Side-chain replacements in a nanobody modelled against a bacterial DNA-binding protein

The target was a DNA-binding protein from Gammaproteobacteria, or possibly one domain of it. Its site combined helices and loops, with hydrophobic side chains lying among charged, mostly basic ones. The binder was a 120-residue nanobody.

Target sequence: MKIKLSPLEREALLLGLLSEFFSDQVSTGELLRRLRKDMLNMSQEEFSSLVKISRRTLSDIETDKGSQSLSVLGRAFRPFGLKIGLLPRSQQLLKKILEKEFEATDGQGKVK

Starting binder sequence: EVQLVESGGGVVQPGRSLRLSCAASGFPIEEYYMHWVRQAPGKGLEWIGWIFGPALTDYNPSLKSLVTISRDDSTNTLYLQMNSLRAEDTAIYYCARTDFFTTYTDNGYWGKGTLVTVSS

This is the structural model for those sequences.
């Protein structure tokens, strides 16, 4: 009931939002808010229950009020298949890394 | 290591109910999308549904009224409850783990399956 998008529509939405995020068009908090609202169609109360954080903490994350642990941020993004990590500040370096990884992604599912 | 082991299959009469189990090890099931998928003889894979967290579920619309996915986090076990079984429900039933709810096949970890035969 709450998820009205098809699997393809959800993937397209995620890729679009990540493109905006990697281009510095949206903040971490705005990314999460958009994913919660546009992909899952959940209130803050519903989503905070889903990821086991307080509604206050979720509100702080979504408004970019910073002091949250990496563990808390990780829980918030887990429903979207995202994890918290480091990215290069240099867009040129980021592009080089992604181009290199293009050749490494031929394999099927992996043990993690 | 990640492992998924399905159980609870067997021969069951039409109209009966059956609950399948999927014992997961190597990861806490509540942190991932957990799916049930089935394959009838000579057919392709048919996605049944997934569960994430305490209450987020999605189901194949054609099966929604007949199945319920649940889990027990204390035993790290996923369940599929099937009601009003018919001959066309005969299939190998698989559980699978994915990181995304947008796909269930290409990047998932799969169990070996459990056979359910619905027969008089």
């Amino acid at each position: 009931m709450k998820i009205k998008l098809s699997p393809l529509e959800r993937e397209a939405l995620l890729l679009g939002l990540l493109s905006e995020f990697f281009s510095d068009q949206v903040s971490t908090g705005e990314l999460l808010r958009r994913l919660r609202k546009d992909m899952l169609n959940m209130s803050q109360e519903e989503f905070s229950s889903l990821v086991k954080i307080s509604r206050r903490t979720l509100s702080d994350i979504e408004t970019d009020k910073g002091s949250q642990s990496l563990s808390v941020l990780g829980r918030a993004f887990r429903p979207f298949g995202l994890k918290i990590g480091l990215l290069p500040r240099s867009q040129q370096l980021l592009k080089k890394i992604l181009e290199k990884e293009f050749e490494a992604t031929d394999g099927q599912g992996k043990v993690k | 290591e990640v492992q998924l082991v399905e159980s609870g299959g067997g021969v069951v009469q039409p109209g009966r109910s059956l609950r399948l189990s999927c014992a997961a090890s190597g990861f806490p099931i509540e942190e991932y999308y957990m799916h049930w998928v089935r394959q009838a003889p000579g057919k392709g894979l048919e996605w049944i549904g997934w569960i994430f967290g305490p209450a987020l579920t999605d189901y194949n619309p054609s099966l929604k009224s007949l199945v319920t996915i649940s889990r027990d986090d204390s035993t790290n076990t996923l369940y599929l409850q099937m009601n009003s079984l018919r001959a066309e429900d005969t299939a190998i039933y698989y559980c699978a783990r994915t990181d995304f709810f947008t796909t269930y096949t290409d990047n998932g970890y799969w169990g070996k399956g459990t056979l359910v035969t619905v027969s008089s």

Numbering runs sequentially along each chain and follows no antibody scheme. Every structure and effect on binding came from computation rather than experiment.

In the starting binder's CDR1, E30 formed a salt bridge with target K52, E31 lay against target R78, and Y33 rested on target P79 and hydrogen-bonded to its backbone. In CDR2, W50, F52, P54 and L56 together covered target I3, M42, L50 and P79. In CDR3, F100 met target L14 and F80, F101 met target R10 and M39, and T102 met target E11. Each variant was made from, and compared with, the best design so far, called the template. All replacements were in the binder.

1. Replacing L with V at position 56 gave worse predicted binding than the template. In CDR2, L56 had reached target I3, M42 and L50. The variant could not be placed reliably, but valine is shorter and branches closer to the backbone, so it may have failed to span this hydrophobic patch. Leucine stayed.

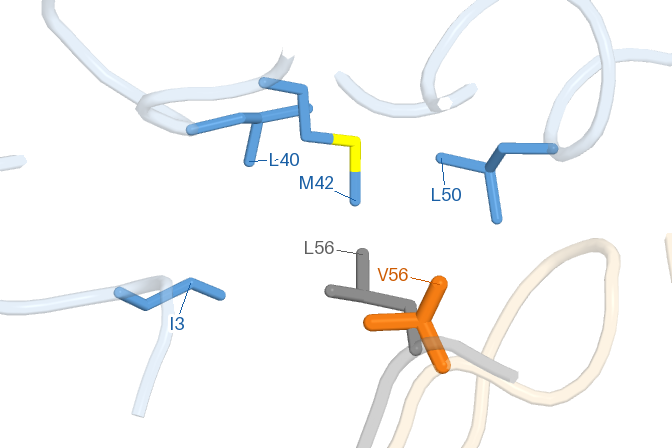
L to V at position 56, laid onto the template's pose, with the old side chain gray, the new one orange, and target I3, L40, M42 and L50 blue. Only one of the repeated predictions is pictured each time, with dashes for its possible hydrogen bonds; the text counts only contacts that most of the models share.

2. As for F to H at position 52, modelled binding suffered badly. This CDR2 phenylalanine had lain against target L50 and P79. No trustworthy pose emerged with histidine, whose smaller, more polar ring was probably a poor partner for those nonpolar residues. The replacement was dropped.

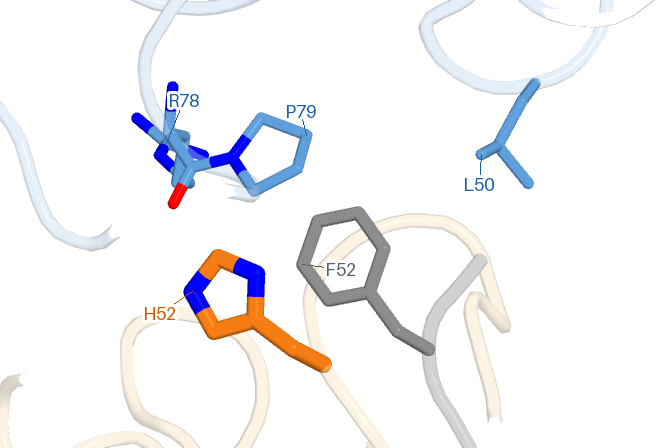
F to H at position 52, beside target L50, R78 and P79.

3. All told, the variant with F to T at position 101 was predicted to bind more strongly, and it became the template. In CDR3, F101 had pressed against target R10 and M39, with a hydrogen bond from its backbone to that arginine. Threonine also hydrogen-bonded to target R10 but gave up the packing, and binder E30 lost its salt bridge to target K52. These contacts did not explain the gain, though the bulky ring may have fitted awkwardly.

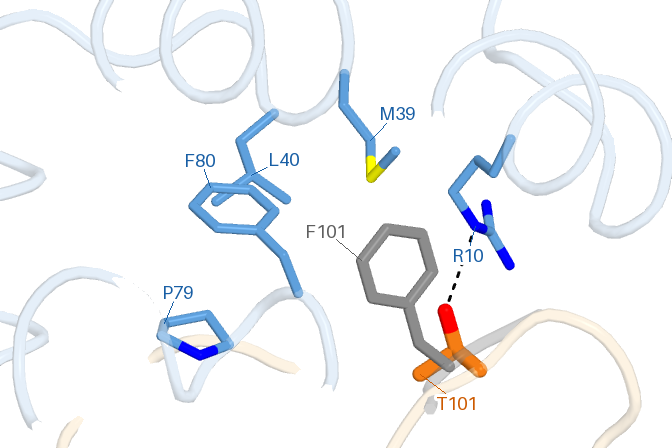
F to T at position 101, with target R10, M39, L40, P79 and F80.

4. For A to S at position 55, expected binding was on par with the template's. This CDR2 alanine had no steady partner, and serine only grazed target M1, so the added hydroxyl apparently had little to act on. Alanine was kept.

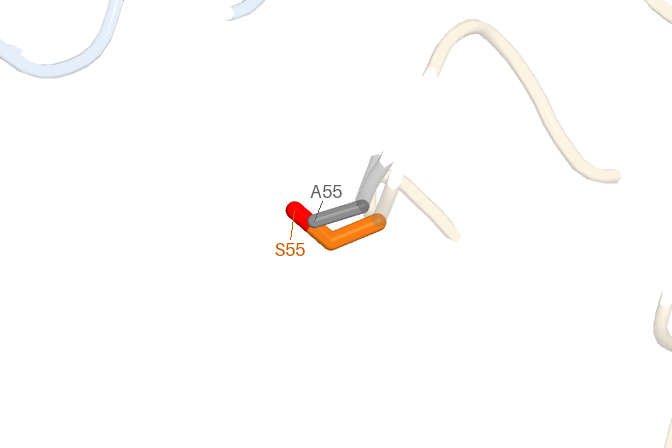
A to S at position 55, with no target residue near enough to draw.

5. With F to M at position 52, computed affinity appeared far lower than the template's. The ring had been in contact with target L50, R78 and P79, whereas the methionine variant's pose was uncertain. Methionine is also nonpolar, which suggested that a broad, rigid face mattered in addition to hydrophobicity. The template stood.

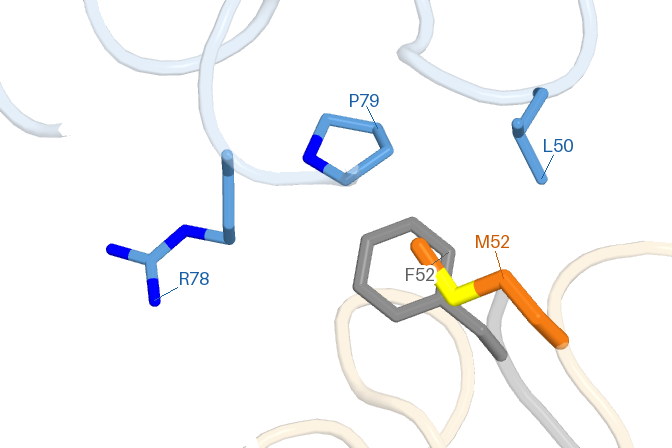
F to M at position 52, near target L50, R78 and P79.

6. Introducing G to S at position 53 raised predicted binding, and the replacement was carried forward. Either residue only brushed target L50. Nearby, however, binder L56 gained contact with target L40, while binder P54 ceased to pack against target L50. Serine allows fewer backbone conformations than glycine, so it may have worked indirectly by shaping CDR2.

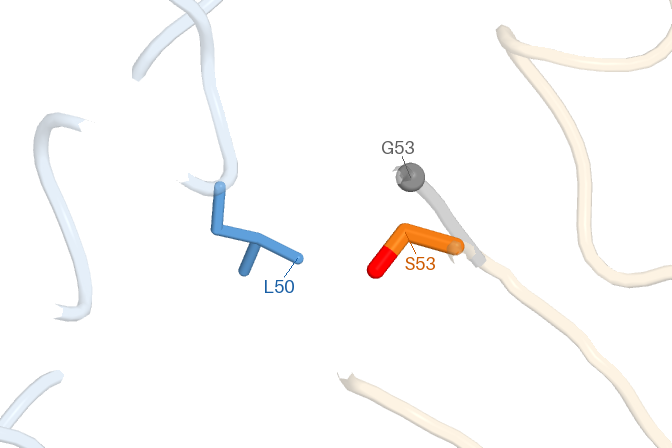
G to S at position 53, next to target L50.

7. Set against the template, F to Y at position 52 with T to M at position 101 came out better in the prediction, and both were adopted. F52 had been lying on target R78 and P79, whereas Y52 lay on target L50 and P79. T101 had offered a hydrogen bond to target R10; M101 made one through its backbone and also nestled against target R10, M39 and L40, as a flexible nonpolar chain can. The pose shifted, and binder D99 gained a backbone-to-backbone hydrogen bond with target G81. Neither replacement could be credited alone.

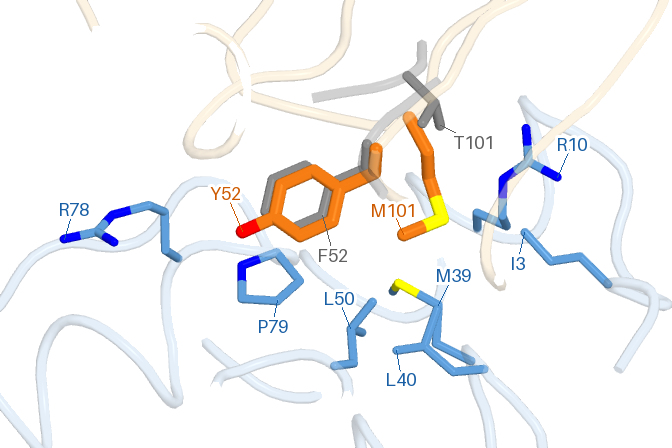
F to Y at position 52 and T to M at position 101, with target residues including R10, M39, L40, L50 and P79.

8. In the case of F to I at position 100, modelled binding fell sharply. This CDR3 ring had sat among target R10, L14, M39 and F80. Isoleucine scarcely reached target F80, and the bond between binder D99 and target G81 disappeared. A smaller, branched hydrophobe seemed unable to fill the space, and phenylalanine stayed.

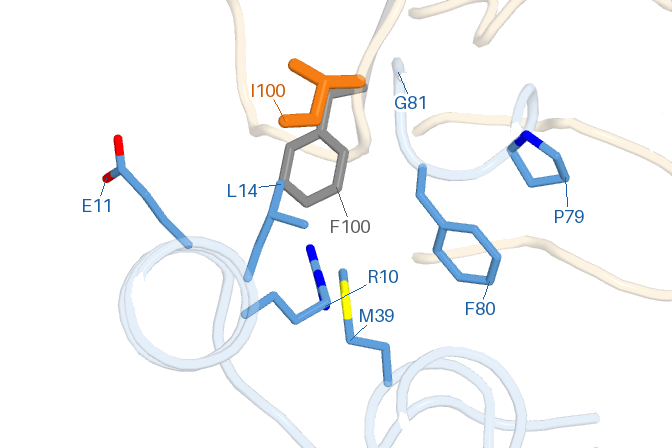
F to I at position 100, among target residues including R10, L14, M39 and F80.

9. Overall, the variant with E to D at position 30 and S to G at position 53 was predicted to bind more weakly and was set aside. D30 formed a salt bridge with target K52, which E30 had only skimmed. Glycine, like serine, hardly touched target L50, but binder P54 regained its packing there and binder L56 lost target L40. This reversed the changes of variant 6 and pointed to glycine as the likely cost, although the aspartate's effect was not isolated.

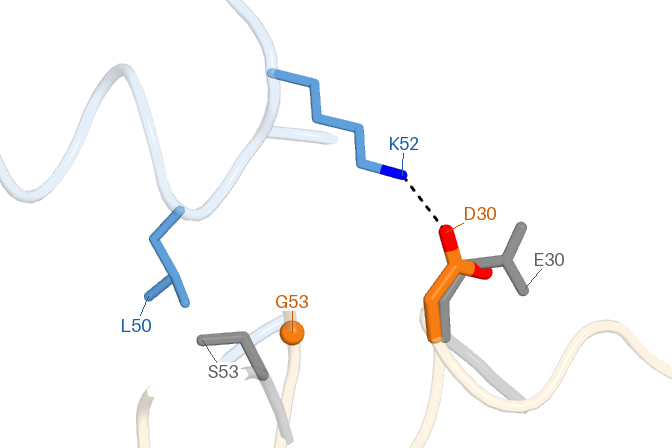
E to D at position 30 and S to G at position 53, with target L50 and K52.

10. For M to W at position 101, binding was expected to be weaker than the template's. Tryptophan still covered target R10, M39 and L40 but lacked methionine's backbone hydrogen bond to the arginine. Binder W50 and L56 both lost target I3, although binder D58 gained a salt bridge with target K4. As with phenylalanine at this position, a large ring may have been hard to accommodate. Methionine remained.

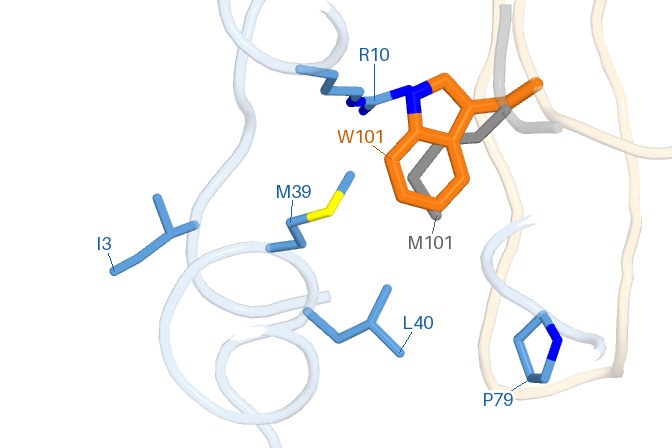
M to W at position 101, with target I3, R10, M39, L40 and P79.

11. With F to E at position 100, predicted affinity looked much lower. The ring's packing against target R10, L14, M39 and F80 gave way to glancing contact with target F80 and G81. Burying a carboxylate among mostly nonpolar groups is costly, which probably compounded the loss of the ring. The template was unchanged.

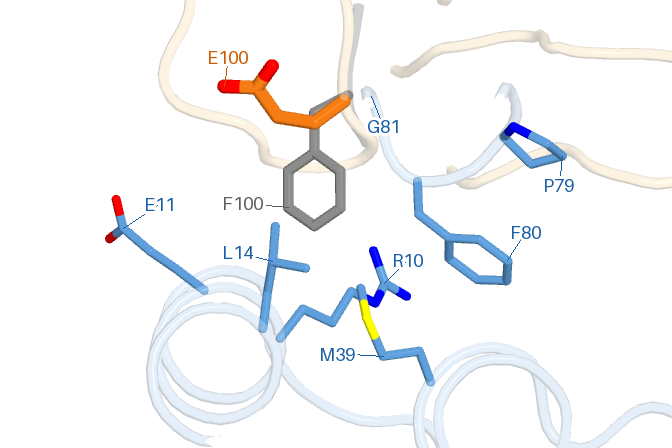
F to E at position 100, near target residues including R10, L14, M39, F80 and G81.

12. Introducing G to A at position 108 left computed binding about the same. Neither residue at this CDR3 position held a steady contact with the target. Binder W50 lost its contact with target I3 at no evident cost. The replacement was not retained.

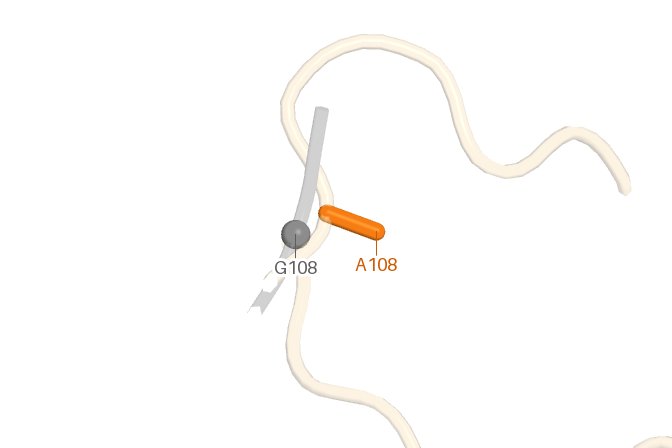
G to A at position 108, with no target residue within drawing distance.

13. Compared with the template, M to E at position 101 was roughly equivalent in predicted binding. A salt bridge with target R10 took the place of methionine's backbone hydrogen bond and its packing against target R10, M39 and L40. Binder W50 also lost target I3, and binder D99 lost its bond to target G81. The charge pairing may have offset these losses, but methionine was kept.

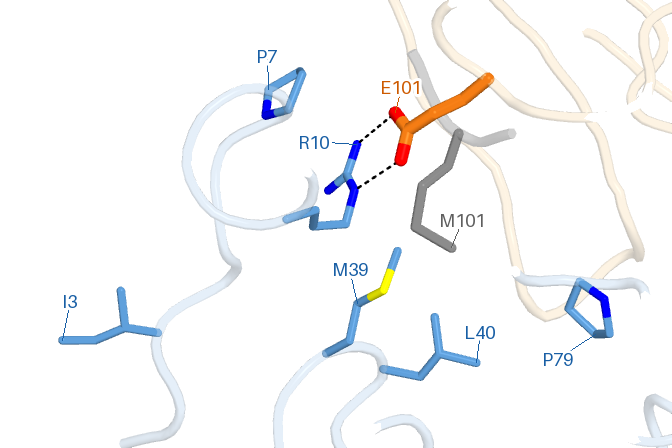
M to E at position 101, with target residues including R10, M39 and L40.

14. As for D to K at position 99 with F to K at position 100, modelled binding suffered heavily. K99 lost the backbone bond to target G81 and only grazed that residue and target R78, while K100 held none of the ring's contacts. Binder W50 and L56 left target I3, and binder M101 lost its bond to target R10. Removing F100 could have sufficed, given variants 8 and 11, so the effect of K99 remained unknown. Both were discarded.

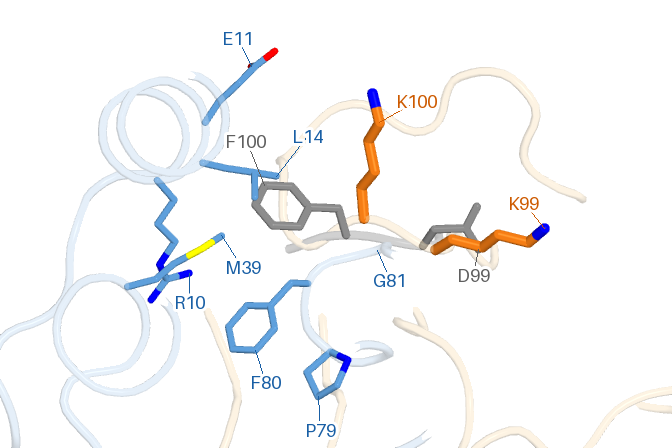
D to K at position 99 and F to K at position 100, with target residues including R10, L14, F80 and G81.

15. Taken together, S to G at position 53 and A to S at position 55 gave a variant predicted to bind more weakly. Position 53 stayed in marginal contact with target L50, and S55 lost alanine's faint touch on target M1 and M42. Binder L56 again parted from target L40. Since S55 had been neutral on an earlier template, glycine was the likelier cause. Neither was kept.

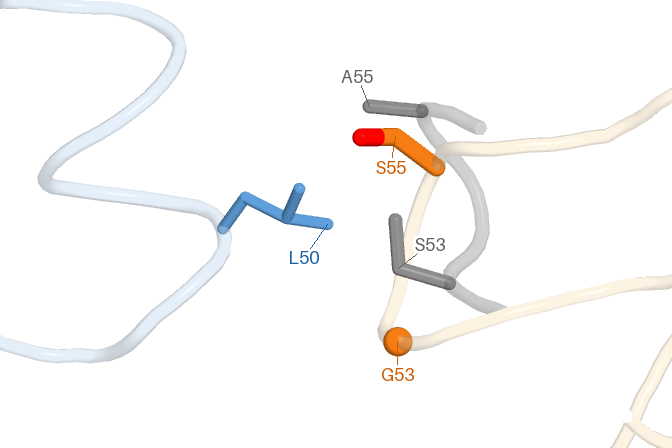
S to G at position 53 and A to S at position 55, beside target L50.

16. For E to D at position 31 with Y to N at position 52, expected binding was far weaker than the template's. In CDR1, D31 preserved glutamate's salt bridge with target R78 but not its packing there. N52 barely reached target P79, where tyrosine had covered both that proline and target L50. Loss of the ring would fit variants 2 and 5, though the shorter acid may have contributed. The pair was rejected.

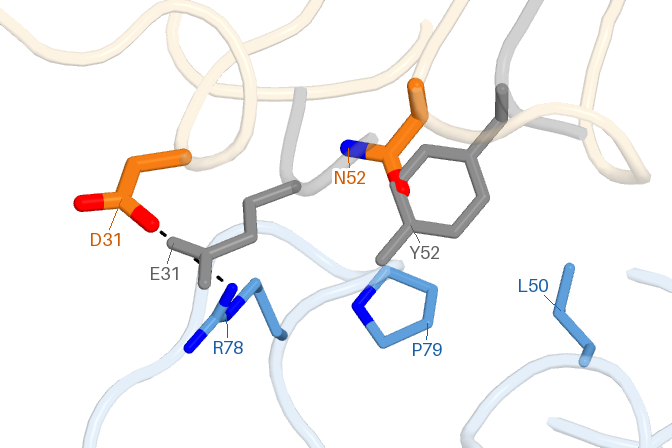
E to D at position 31 and Y to N at position 52, with target L50, R78 and P79.

17. With W to D at position 50 and F to E at position 100, computed affinity appeared far lower. D50 traded tryptophan's contact with target I3 for a salt bridge with target R10, and E100 again left the ring's seat, merely brushing target F80 and G81. The pose moved, giving binder E31 a backbone hydrogen bond to target R78 and bringing binder W47 onto target P7. Meanwhile binder Y52, L56 and D99 lost target L50, I3 and G81, respectively. E100 had been very damaging alone, and D50 did not rescue it. The template stood.

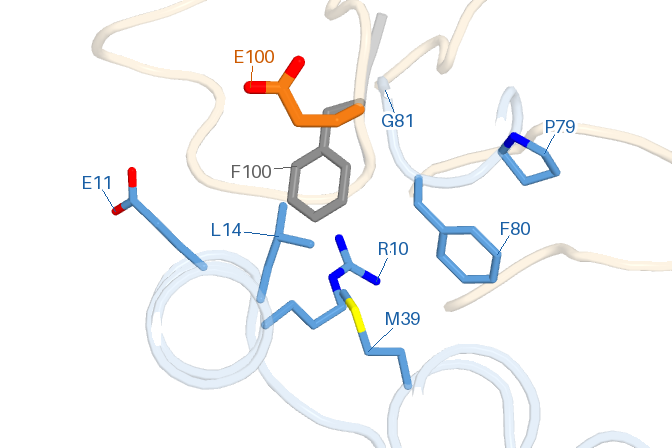
F to E at position 100, with target residues including R10, L14, M39 and F80.

18. Introducing T to D at position 103 left predicted binding essentially intact. This CDR3 threonine had leaned on target P7, whereas aspartate found no steady partner. Binder M101 also lost its hydrogen bond to target R10 and its contact with target L40. The contacts did not explain why these losses were tolerated. Threonine stayed.

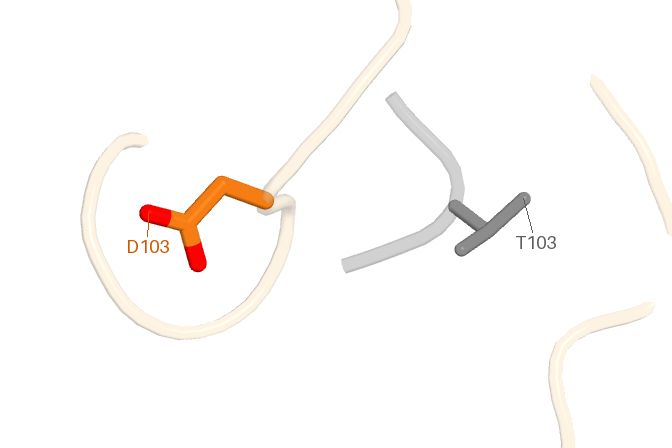
T to D at position 103, with the old binder laid onto the new pose and no target residue near enough to draw.

19. Relative to the template, Y to L at position 33 was far worse in predicted binding and was not adopted. This CDR1 tyrosine had both packed against target P79 and hydrogen-bonded to its backbone; leucine, with neither ring nor hydroxyl, made no lasting contact. In the shifted pose, binder E31, W50 and Y52 lost their packing against target R78, I3 and P79, respectively. Binder W47 and D58 instead met target P7 and K4, and binder Y52 hydrogen-bonded to target K52. The rearrangement suggested that Y33 had helped to orient the whole binder.

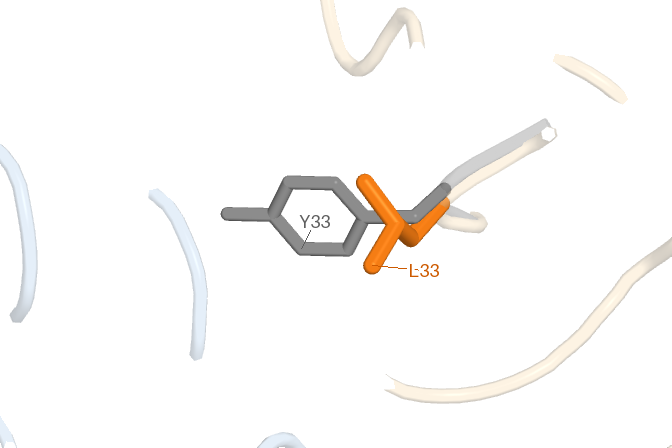
Y to L at position 33, with the old binder superimposed on the new pose and no target residue close enough to show.

The best design overall was variant 7, which differed from the start by F to Y at position 52, G to S at position 53 and F to M at position 101. Its predicted binding was far better than the start's, with moderate confidence in the modelled interface.

Final binder sequence: EVQLVESGGGVVQPGRSLRLSCAASGFPIEEYYMHWVRQAPGKGLEWIGWIYSPALTDYNPSLKSLVTISRDDSTNTLYLQMNSLRAEDTAIYYCARTDFMTTYTDNGYWGKGTLVTVSS

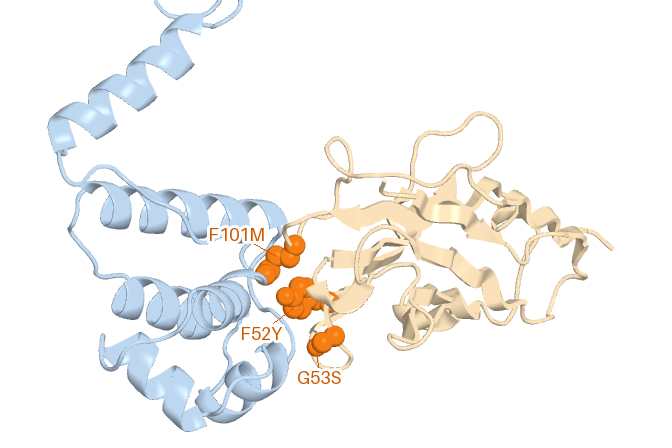
The whole final complex, with the target pale blue, the binder pale orange and the side chains that differ from the start as orange spheres.

The predictions favored a binder built around aromatic side chains: F100 among target R10, L14, M39 and F80, Y33 on target P79 and its backbone, and Y or F at position 52 over target L50 and P79. They also favored leucine over valine at position 56, against target I3, L40, M42 and L50, and serine over glycine at position 53, probably for loop shape. Binder E31 paired with target R78 and binder D99 bonded to the backbone of target G81, though neither was varied alone.

Binder position 101 was more permissive. Methionine packing against target R10 and glutamate pairing with it fared alike, while phenylalanine and tryptophan each trailed a smaller residue. Single replacements at positions 55, 103 and 108 made little difference. Above all, the predictions argued against putting smaller, aliphatic or charged residues in place of the rings at positions 33, 52 and 100, and no polar contact gained elsewhere made up for losing one.